Nanobody variants against a Natrialbaceae carboxypeptidase regulatory-like domain-containing protein

The target was a carboxypeptidase regulatory-like domain-containing protein from Natrialbaceae.

Target sequence: MQIERSLVLEISRHEVPVGRPITVRVRDKGNNPIEGALVEAGSKRKQTDGRGRCEIAFRSPGFWKLVATKSPTERVRYRSASTLVRAIPRSTTDRRPRRVGPPTR

Starting nanobody, numbered sequentially along the chain: QLQLVESGGGLVQPGGSLRLSCEASGFIFSTYWTGWYRQAPGKQRELVAFILDSEKIIYADSVKGRFTISRDNAKNTVYLQMNSLRPEDTAIYYCAALDTSGFPLPSYWGKGTPVTVSS

Modelled complex:
């Protein structure tokens, strides 16, 4: 009979500019890091390292769902976790003119 | 027709409390991430709190420990209990619902309820 362990999905920020990575941590309810958990954000897939961590960045603005899962063992099945990230446009936070370059032809 | 209607905003002194409500009509909250964003003058909207179910709740770091989100599925209503209010909590608070089936998630917004924290 398998024991169920619930995953906990933590992220460094819930709002982030497009292109800036966030740190993701997956642990259990006992605060033990979960190595080899799969963190998915649409088509992006990352696995957590030995500290239960990975990094994810987004290319487009919007609300994005993150889902953490882990393959079961003979003794343990894992209940998935999910959370939200809002990717915000970089142009609203980085609008200073750099310089007007010559036209490219 | 789909609507989100916020209520409970107002003027309060620092250290005070307010409870915001958001009632949905035309759809069922239980399959949505629902919650609150706020926007202070001259700033972008920022996340405050969101709930999917009793085990999936998000708080912004700036409100953690002071604000509590809850949802009454029978009333199709989400609540934000705001305690130990500070002047920097002054903003228009917007209810939002996020469709968990989309990619990115489609969002639906209320018109907002103003909160002013000031002596």
């Amino acid at each position: 009979m398998q024991i169920e362990r619930s995953l906990v999905l933590e992220i460094s920020r819930h709002e982030v500019p497009v292109g800036r990575p966030i740190t993701v941590r997956v642990r259990d309810k006992g605060n033990n890091p979960i190595e080899g958990a799969l963190v998915e954000a649409g088509s992006k897939r990352k696995q957590t390292d030995g500290r239960g961590r990975c990094e994810i960045a987004f290319r487009s603005p919007g609300f994005w769902k993150l889902v953490a899962t882990k393959s079961p063992t003979e003794r343990v099945r894992y209940r998935s976790a999910s959370t939200l990230v809002r990717a915000i446009p970089r142009s609203t936070t980085d609008r200073r003119p750099r310089r007007v370059g010559p036209p490219t032809r | 027709q789909l609507q989100l209607v916020e209520s409970g905003g107002g003027l309060v002194q620092p250290g005070g409390s307010l409870r915001l409500s958001c009632e949905a009509s035309g759809f069922i909250f239980s399959t949505y991430w629902t919650g609150w964003y706020r926007q202070a003058p001259g700033k972008q909207r920022e996340l405050v709190a969101f709930i999917l179910d009793s085990e999936k709740i998000i708080y912004a770091d700036s409100v953690k420990g002071r604000f509590t989100i809850s949802r009454d599925n029978a009333k199709n209503t989400v609540y934000l209990q705001m305690n130990s209010l500070r002047p920097e909590d002054t903003a228009i608070y917007y209810c939002a619902a996020l469709d968990t089936s989309g990619f990115p998630l489609p969002s639906y917004w209320g018109k907002g309820t103003p909160v002013t924290v000031s002596s």

All structures and binding effects described here were predicted by computation, and none was measured in an experiment.

The first candidate, Leu105Met in the binder's CDR3 loop, improved predicted affinity over the starting design. Leucine had made a backbone-to-backbone hydrogen bond with target Phe63 and rested against Phe63 and Lys65. Methionine kept all of that and also reached target Trp64 and Leu84, probably because its flexible, unbranched chain could follow the surface more closely. This candidate became the parent, the design on which further mutations were made.

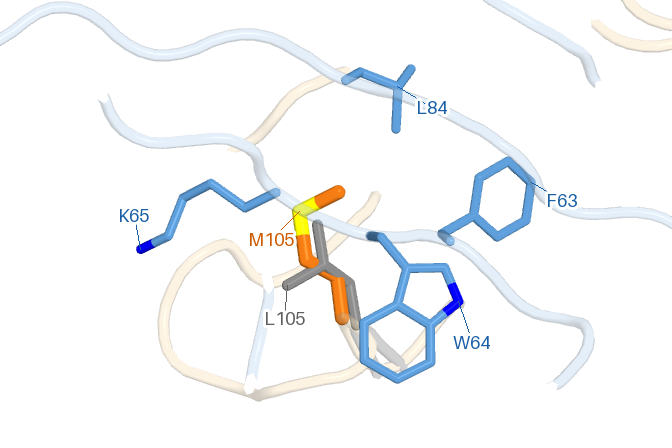
Leu105Met, with the old side chain in gray, the new one in orange, and target Phe63, Trp64, Lys65 and Leu84 in blue. These views use one predicted model apiece and draw its polar contacts as dashes; a bond that most other predictions lack is treated as absent in the text.

With Thr100Glu/Phe103Tyr, the binder was predicted to bind far less strongly than the parent. Of these two CDR3 residues, Thr100 had made a backbone hydrogen bond to target Lys65, and Phe103 had lain against target Gly42. The candidate could not be placed reliably on the target, so the damage could have come from the new charge, the new hydroxyl or both.

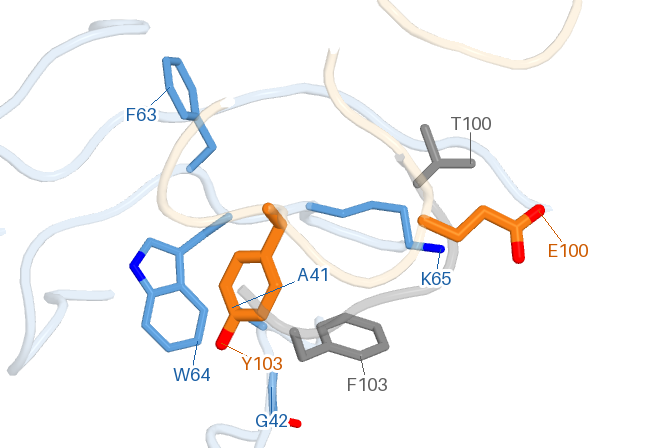
Thr100Glu/Phe103Tyr laid onto the parent's pose, near target Ala41, Gly42, Trp64 and Lys65.

The Leu98Tyr candidate appeared in the prediction to bind much more weakly than the parent. Leu98, in CDR3, had touched both Phe63 and Leu84, two hydrophobic residues on the target's strands. No trustworthy pose emerged with tyrosine, whose larger, polar-tipped ring may not have fitted the space between them.

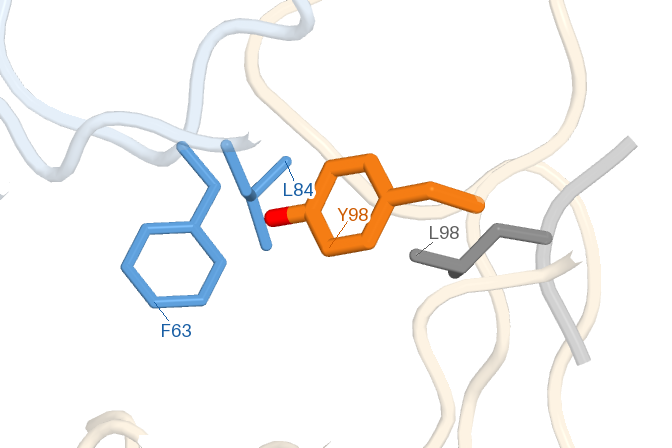
Leu98Tyr beside target Phe63 and Leu84.

Ile58Asn, in CDR2, was expected to lower affinity sharply. The isoleucine had sat against target His14 and Leu84, and with asparagine the binding arrangement became uncertain. A polar amide was plausibly a poor substitute for a hydrocarbon side chain covering that patch.

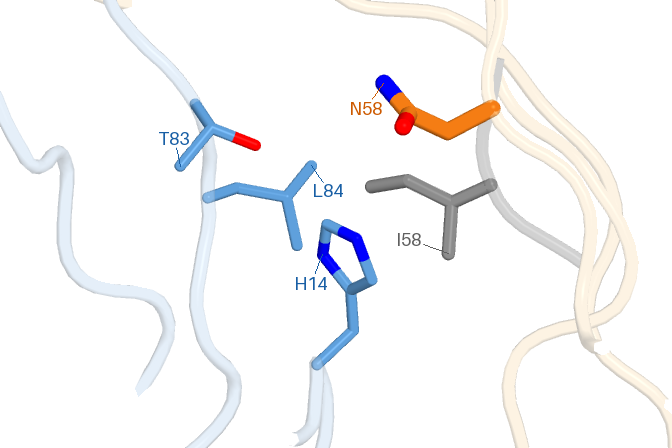
Ile58Asn with target His14, Thr83 and Leu84.

For Met105Trp, the prediction was a large decline in affinity from the parent. Methionine had fitted along target Phe63, Trp64, Lys65 and Leu84 while its backbone bonded to Phe63. Tryptophan gave no dependable complex, which suggested that a rigid double ring was too bulky where the two backbones came so close. The parent kept Met105.

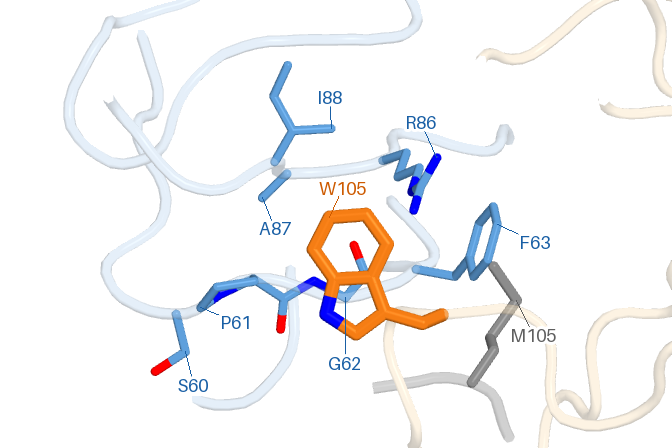
Met105Trp laid onto the parent's pose, near target Pro61, Gly62, Phe63, Arg86 and Ile88.

Given Phe50Tyr in CDR2, the binder was predicted to hold the target more strongly. Both rings leaned on target Leu84, and the differences lay elsewhere. Binder Trp33 gained contacts with target Lys65 and Ser82, and binder Leu47 gained a backbone hydrogen bond to target Glu15. Meanwhile, binder Tyr37 lost its hydrogen bond to Glu15, and Met105 lost touch with target Leu84. The added hydroxyl may have helped indirectly, by changing how the nanobody settled. The mutation was carried forward alongside Leu105Met.

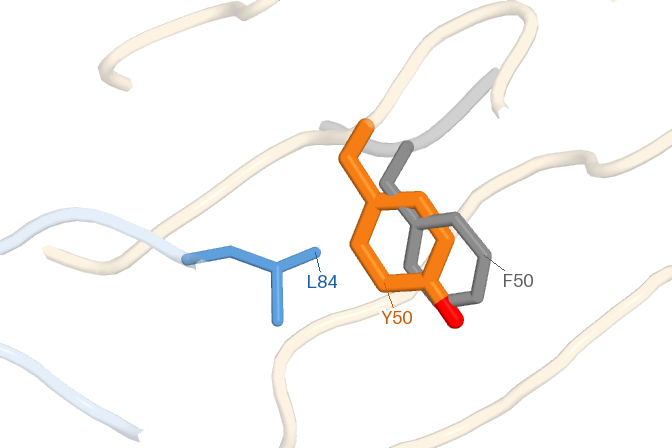
Phe50Tyr next to target Leu84.

The Ile58Ser candidate seemed, as modelled, to bind less strongly than this new parent. Isoleucine had been resting on target His14, which the shorter serine only grazed. Together with the asparagine result, this suggested that the histidine ring was best met by a sizeable nonpolar side chain.

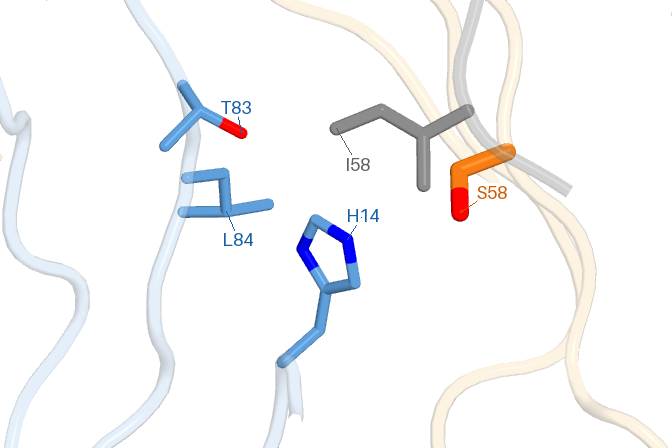
Ile58Ser with target His14, Thr83 and Leu84.

Met105Leu, a return to the starting residue, was expected to reduce affinity. Leucine preserved the backbone bond to target Phe63 and the contacts with Phe63 and Lys65, but no longer reached Trp64. The pose also shifted, with binder Phe103 picking up target Trp64 and binder Pro104 leaving target Gly62. Methionine's advantage thus held with either ring at binder position 50.

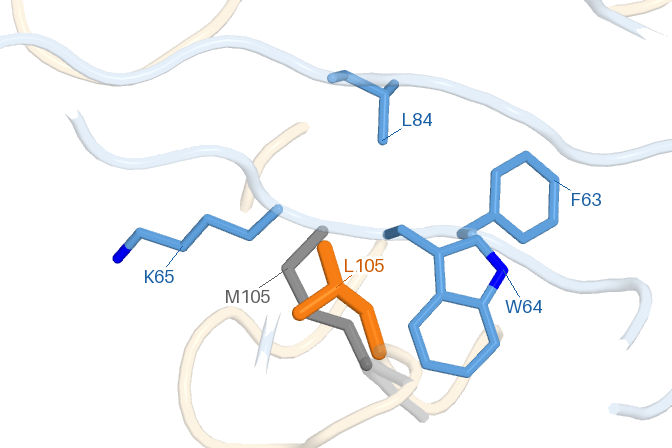
Met105Leu among target Phe63, Trp64, Lys65 and Leu84.

Ser107Glu brought a steep decline in computed affinity. The small CDR3 serine had been tucked against target Phe63, and the glutamate candidate had no convincing placement. One likely reason was the cost of putting a longer, negatively charged side chain beside an aromatic ring already surrounded by binder residues.

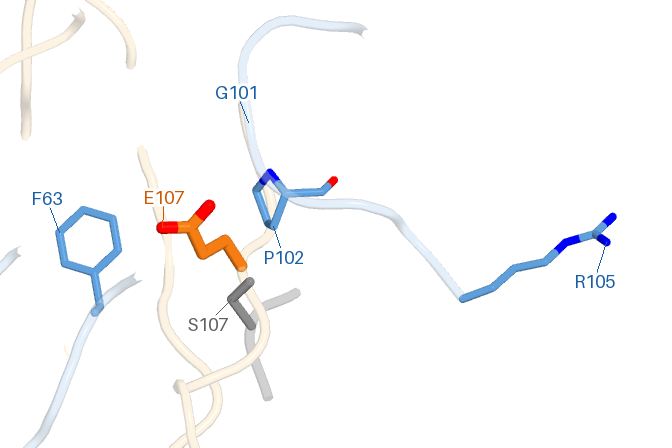
Ser107Glu with target Phe63, Gly101, Pro102 and Arg105.

Carrying Ile57Arg/Ser107Ala, the binder was predicted to bind about as strongly as the parent. Position 57, in CDR2, made no consistent contact with the target as either residue, and alanine at 107 met target Phe63 as serine had. Binder Leu52 lost its contact with target Thr83, at no evident net cost. Neither mutation was kept.

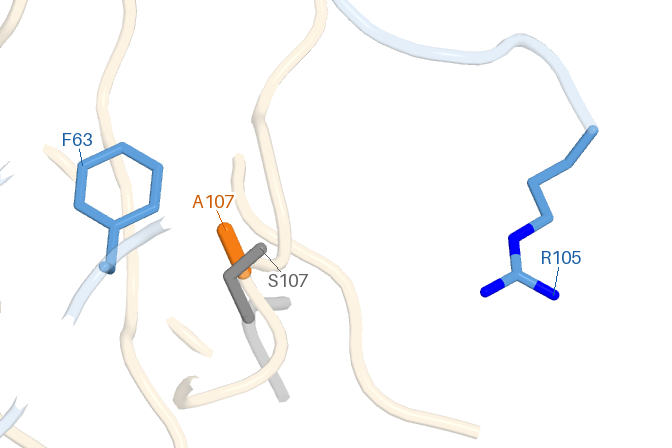
Ser107Ala with target Phe63 and Arg105.

The Pro104Arg/Pro106Lys candidate looked stronger than the parent in predicted binding. Pro104 had lain against target Gly62 and Trp64. Arginine retained the Trp64 contact and formed a hydrogen bond to the backbone of target Pro61, while position 106 had no lasting contact before or after. Nearby, binder Thr100 gained a backbone hydrogen bond to target Lys65, and binder Phe103 gained contacts with target Glu40 and Ala41.

Proline restricts the backbone, so replacing two of them may have let CDR3 lie more comfortably along the target. Because the mutations came together, neither could take the credit alone. Both joined the parent.

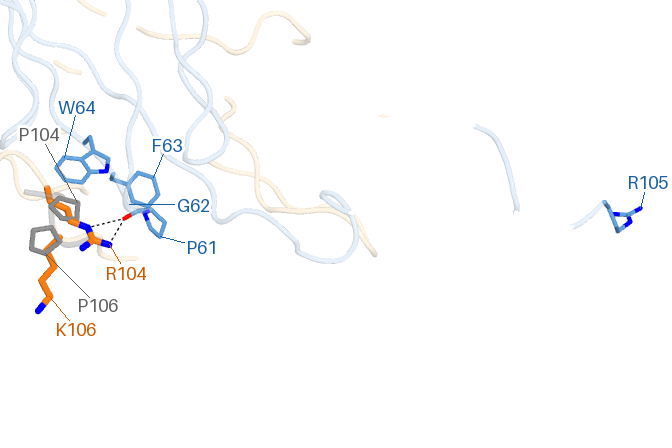
Pro104Arg/Pro106Lys with target Pro61, Gly62, Phe63, Trp64 and Arg105.

Glu55Trp/Arg104Leu was expected to leave affinity roughly intact. In CDR2, Glu55 had formed a salt bridge with target Lys29, whereas tryptophan found no steady partner. Leucine at 104 gave up the hydrogen bond to target Pro61 but touched Gly62 and Trp64. Either those two polar interactions mattered little, or gains and losses cancelled. The parent stayed as it was.

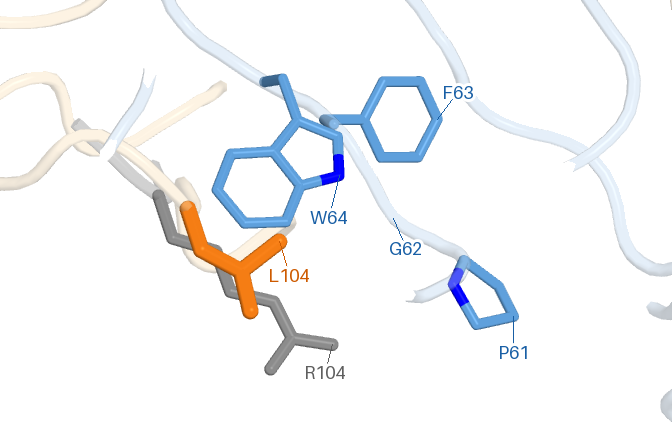
Arg104Leu beside target Pro61, Gly62, Phe63 and Trp64.

For Phe103Val/Met105Leu, modelled affinity fell far below the parent's. The Phe103 ring had spread across target Glu40, Ala41, Gly42, Trp64 and Val67. Of those, valine reached only Gly42, although the backbone bond with target Lys65 survived. Leucine at 105 kept the same partners as methionine. The lost aromatic coverage was a plausible cause, but Met105Leu had been unfavorable alone and may have shared the blame.

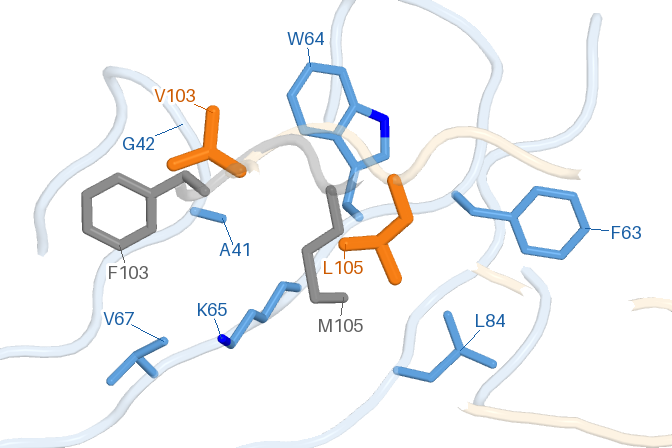
Phe103Val/Met105Leu with target Ala41, Gly42, Phe63, Trp64, Lys65 and Val67.

With Met105Glu, the binder was predicted to bind much less tightly. Methionine had lain along target Phe63, Trp64 and Lys65, and glutamate yielded no reliable pose. Although a lysine was close by, the site probably favored a nonpolar chain, since a carboxylate is costly to pull out of water and press against aromatic residues.

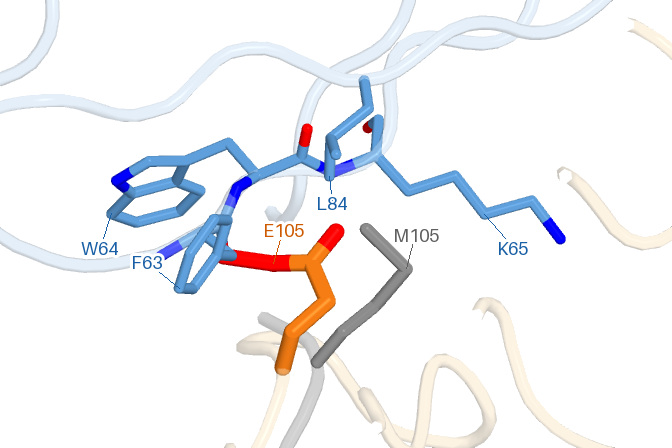
Met105Glu among target Phe63, Trp64, Lys65 and Leu84.

Ser107Ala on its own appeared to match the parent in predicted binding. Alanine maintained the contact with target Phe63, implying that the serine hydroxyl was dispensable. Binder Phe103 lost its contact with target Trp64 without a noticeable penalty. Serine remained in the parent.

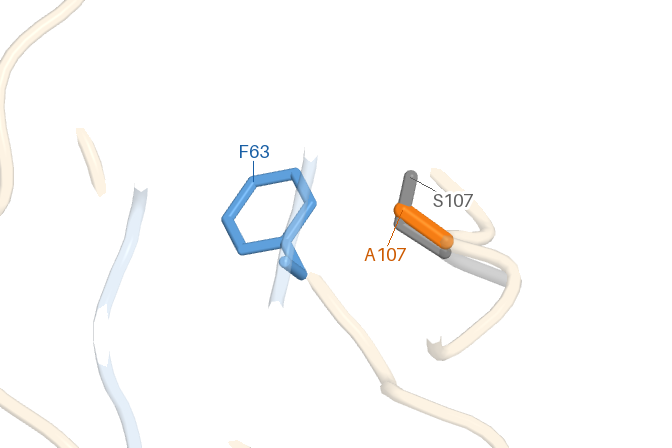
Ser107Ala next to target Phe63.

Arg104Phe/Ser107Phe was expected to weaken binding greatly. Arg104 had engaged target Pro61 and Trp64, and Ser107 had touched target Phe63, but the double mutant could not be positioned with confidence. Crowding at 107 would fit the results for alanine and glutamate there, though a harmful effect of the ring at 104 could not be excluded.

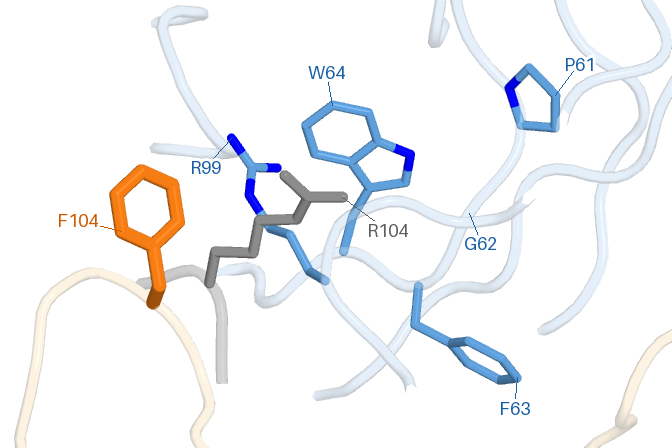
Arg104Phe with target Pro61, Gly62, Phe63, Trp64 and Arg99.

Arg104Gln produced no real departure from the parent's computed affinity. Glutamine reproduced both the hydrogen bond to the backbone of target Pro61 and the contact with Trp64. A neutral amide can donate a hydrogen bond as arginine does, so the positive charge seemed unnecessary here. Arg104 was retained.

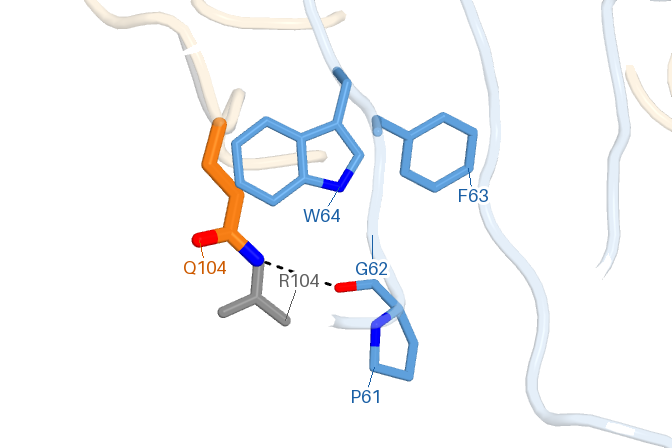
Arg104Gln beside target Pro61, Gly62, Phe63 and Trp64.

After Met105Gly, the binder was predicted to bind far more weakly. Glycine still made the backbone bond with target Phe63, but with no side chain it lost the packing against Phe63, Trp64 and Lys65. Binder Phe103 also parted from target Trp64. The backbone bond apparently could not make up for the missing side chain, and glycine may have loosened the loop as well.

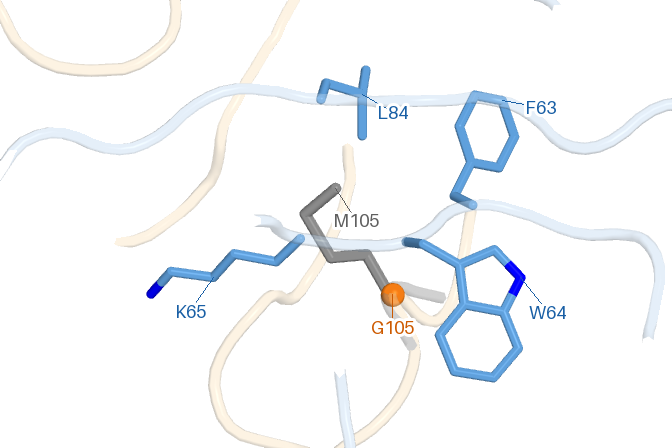
Met105Gly among target Phe63, Trp64, Lys65 and Leu84.

The Met105Ile candidate seemed much weaker than the parent in the prediction. Isoleucine kept the backbone bond and still touched target Phe63, Trp64 and Lys65. Binder Phe103 lost target Trp64, but that had been harmless with Ser107Ala, so the contacts did not explain the drop. Isoleucine's branch next to the backbone may have fitted poorly, and the mutation was not kept.

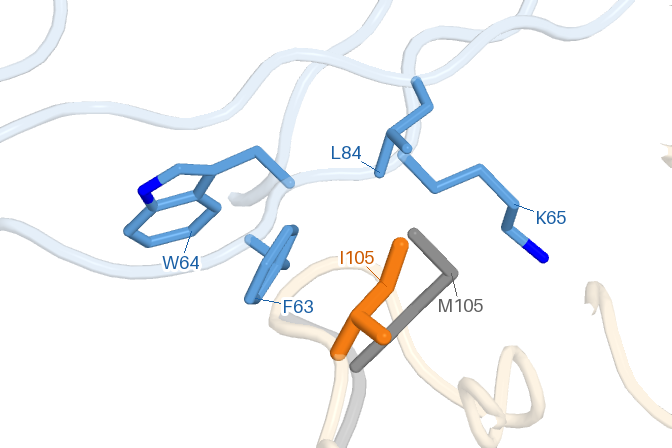
Met105Ile among target Phe63, Trp64, Lys65 and Leu84.

The best design overall was Phe50Tyr/Pro104Arg/Leu105Met/Pro106Lys, which was predicted to bind far more strongly than the starting nanobody.

Its sequence: QLQLVESGGGLVQPGGSLRLSCEASGFIFSTYWTGWYRQAPGKQRELVAYILDSEKIIYADSVKGRFTISRDNAKNTVYLQMNSLRPEDTAIYYCAALDTSGFRMKSYWGKGTPVTVSS

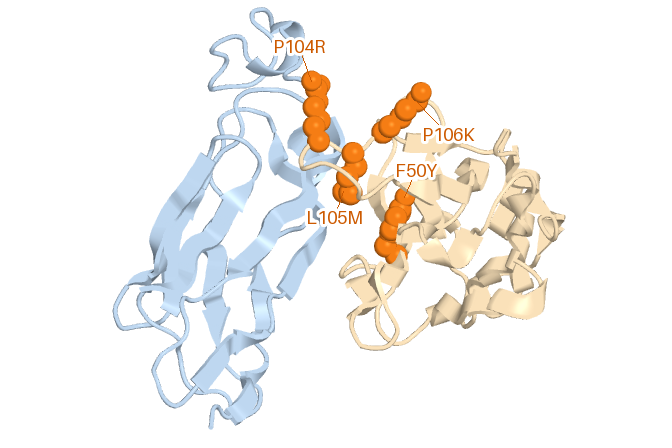
The whole final complex, with the target in pale blue, the binder in pale orange and the side chains that differ from the start as orange spheres.

The predictions favored a binder whose CDR3 paired with the target strand from Phe63 to Lys65, through the backbones of binder residues 103 and 105, and covered the neighboring side chains with nonpolar surface. At 105 they favored methionine over every alternative tried: leucine was worse, and isoleucine, tryptophan, glutamate and glycine were far worse. Binder Tyr37, Leu98, Ser107 and Trp109 completed the enclosure of target Phe63, with leucine preferred to tyrosine at 98 and a small serine or alanine suiting 107. Binder Phe103 supplied broad aromatic coverage, though it was only ever mutated alongside another residue.

Around target Leu84 and His14, the preferred design used Trp33, tyrosine rather than phenylalanine at 50, and a nonpolar isoleucine at 58. The predictions also favored replacing the prolines at binder positions 104 and 106 as a pair, after which arginine and glutamine served about equally at 104. Positions 55 and 57 looked tolerant, judging only from double mutants. The changes to avoid, by these predictions, were extra bulk or negative charge next to target Phe63, a branched or missing side chain at binder position 105, and small polar residues facing target His14.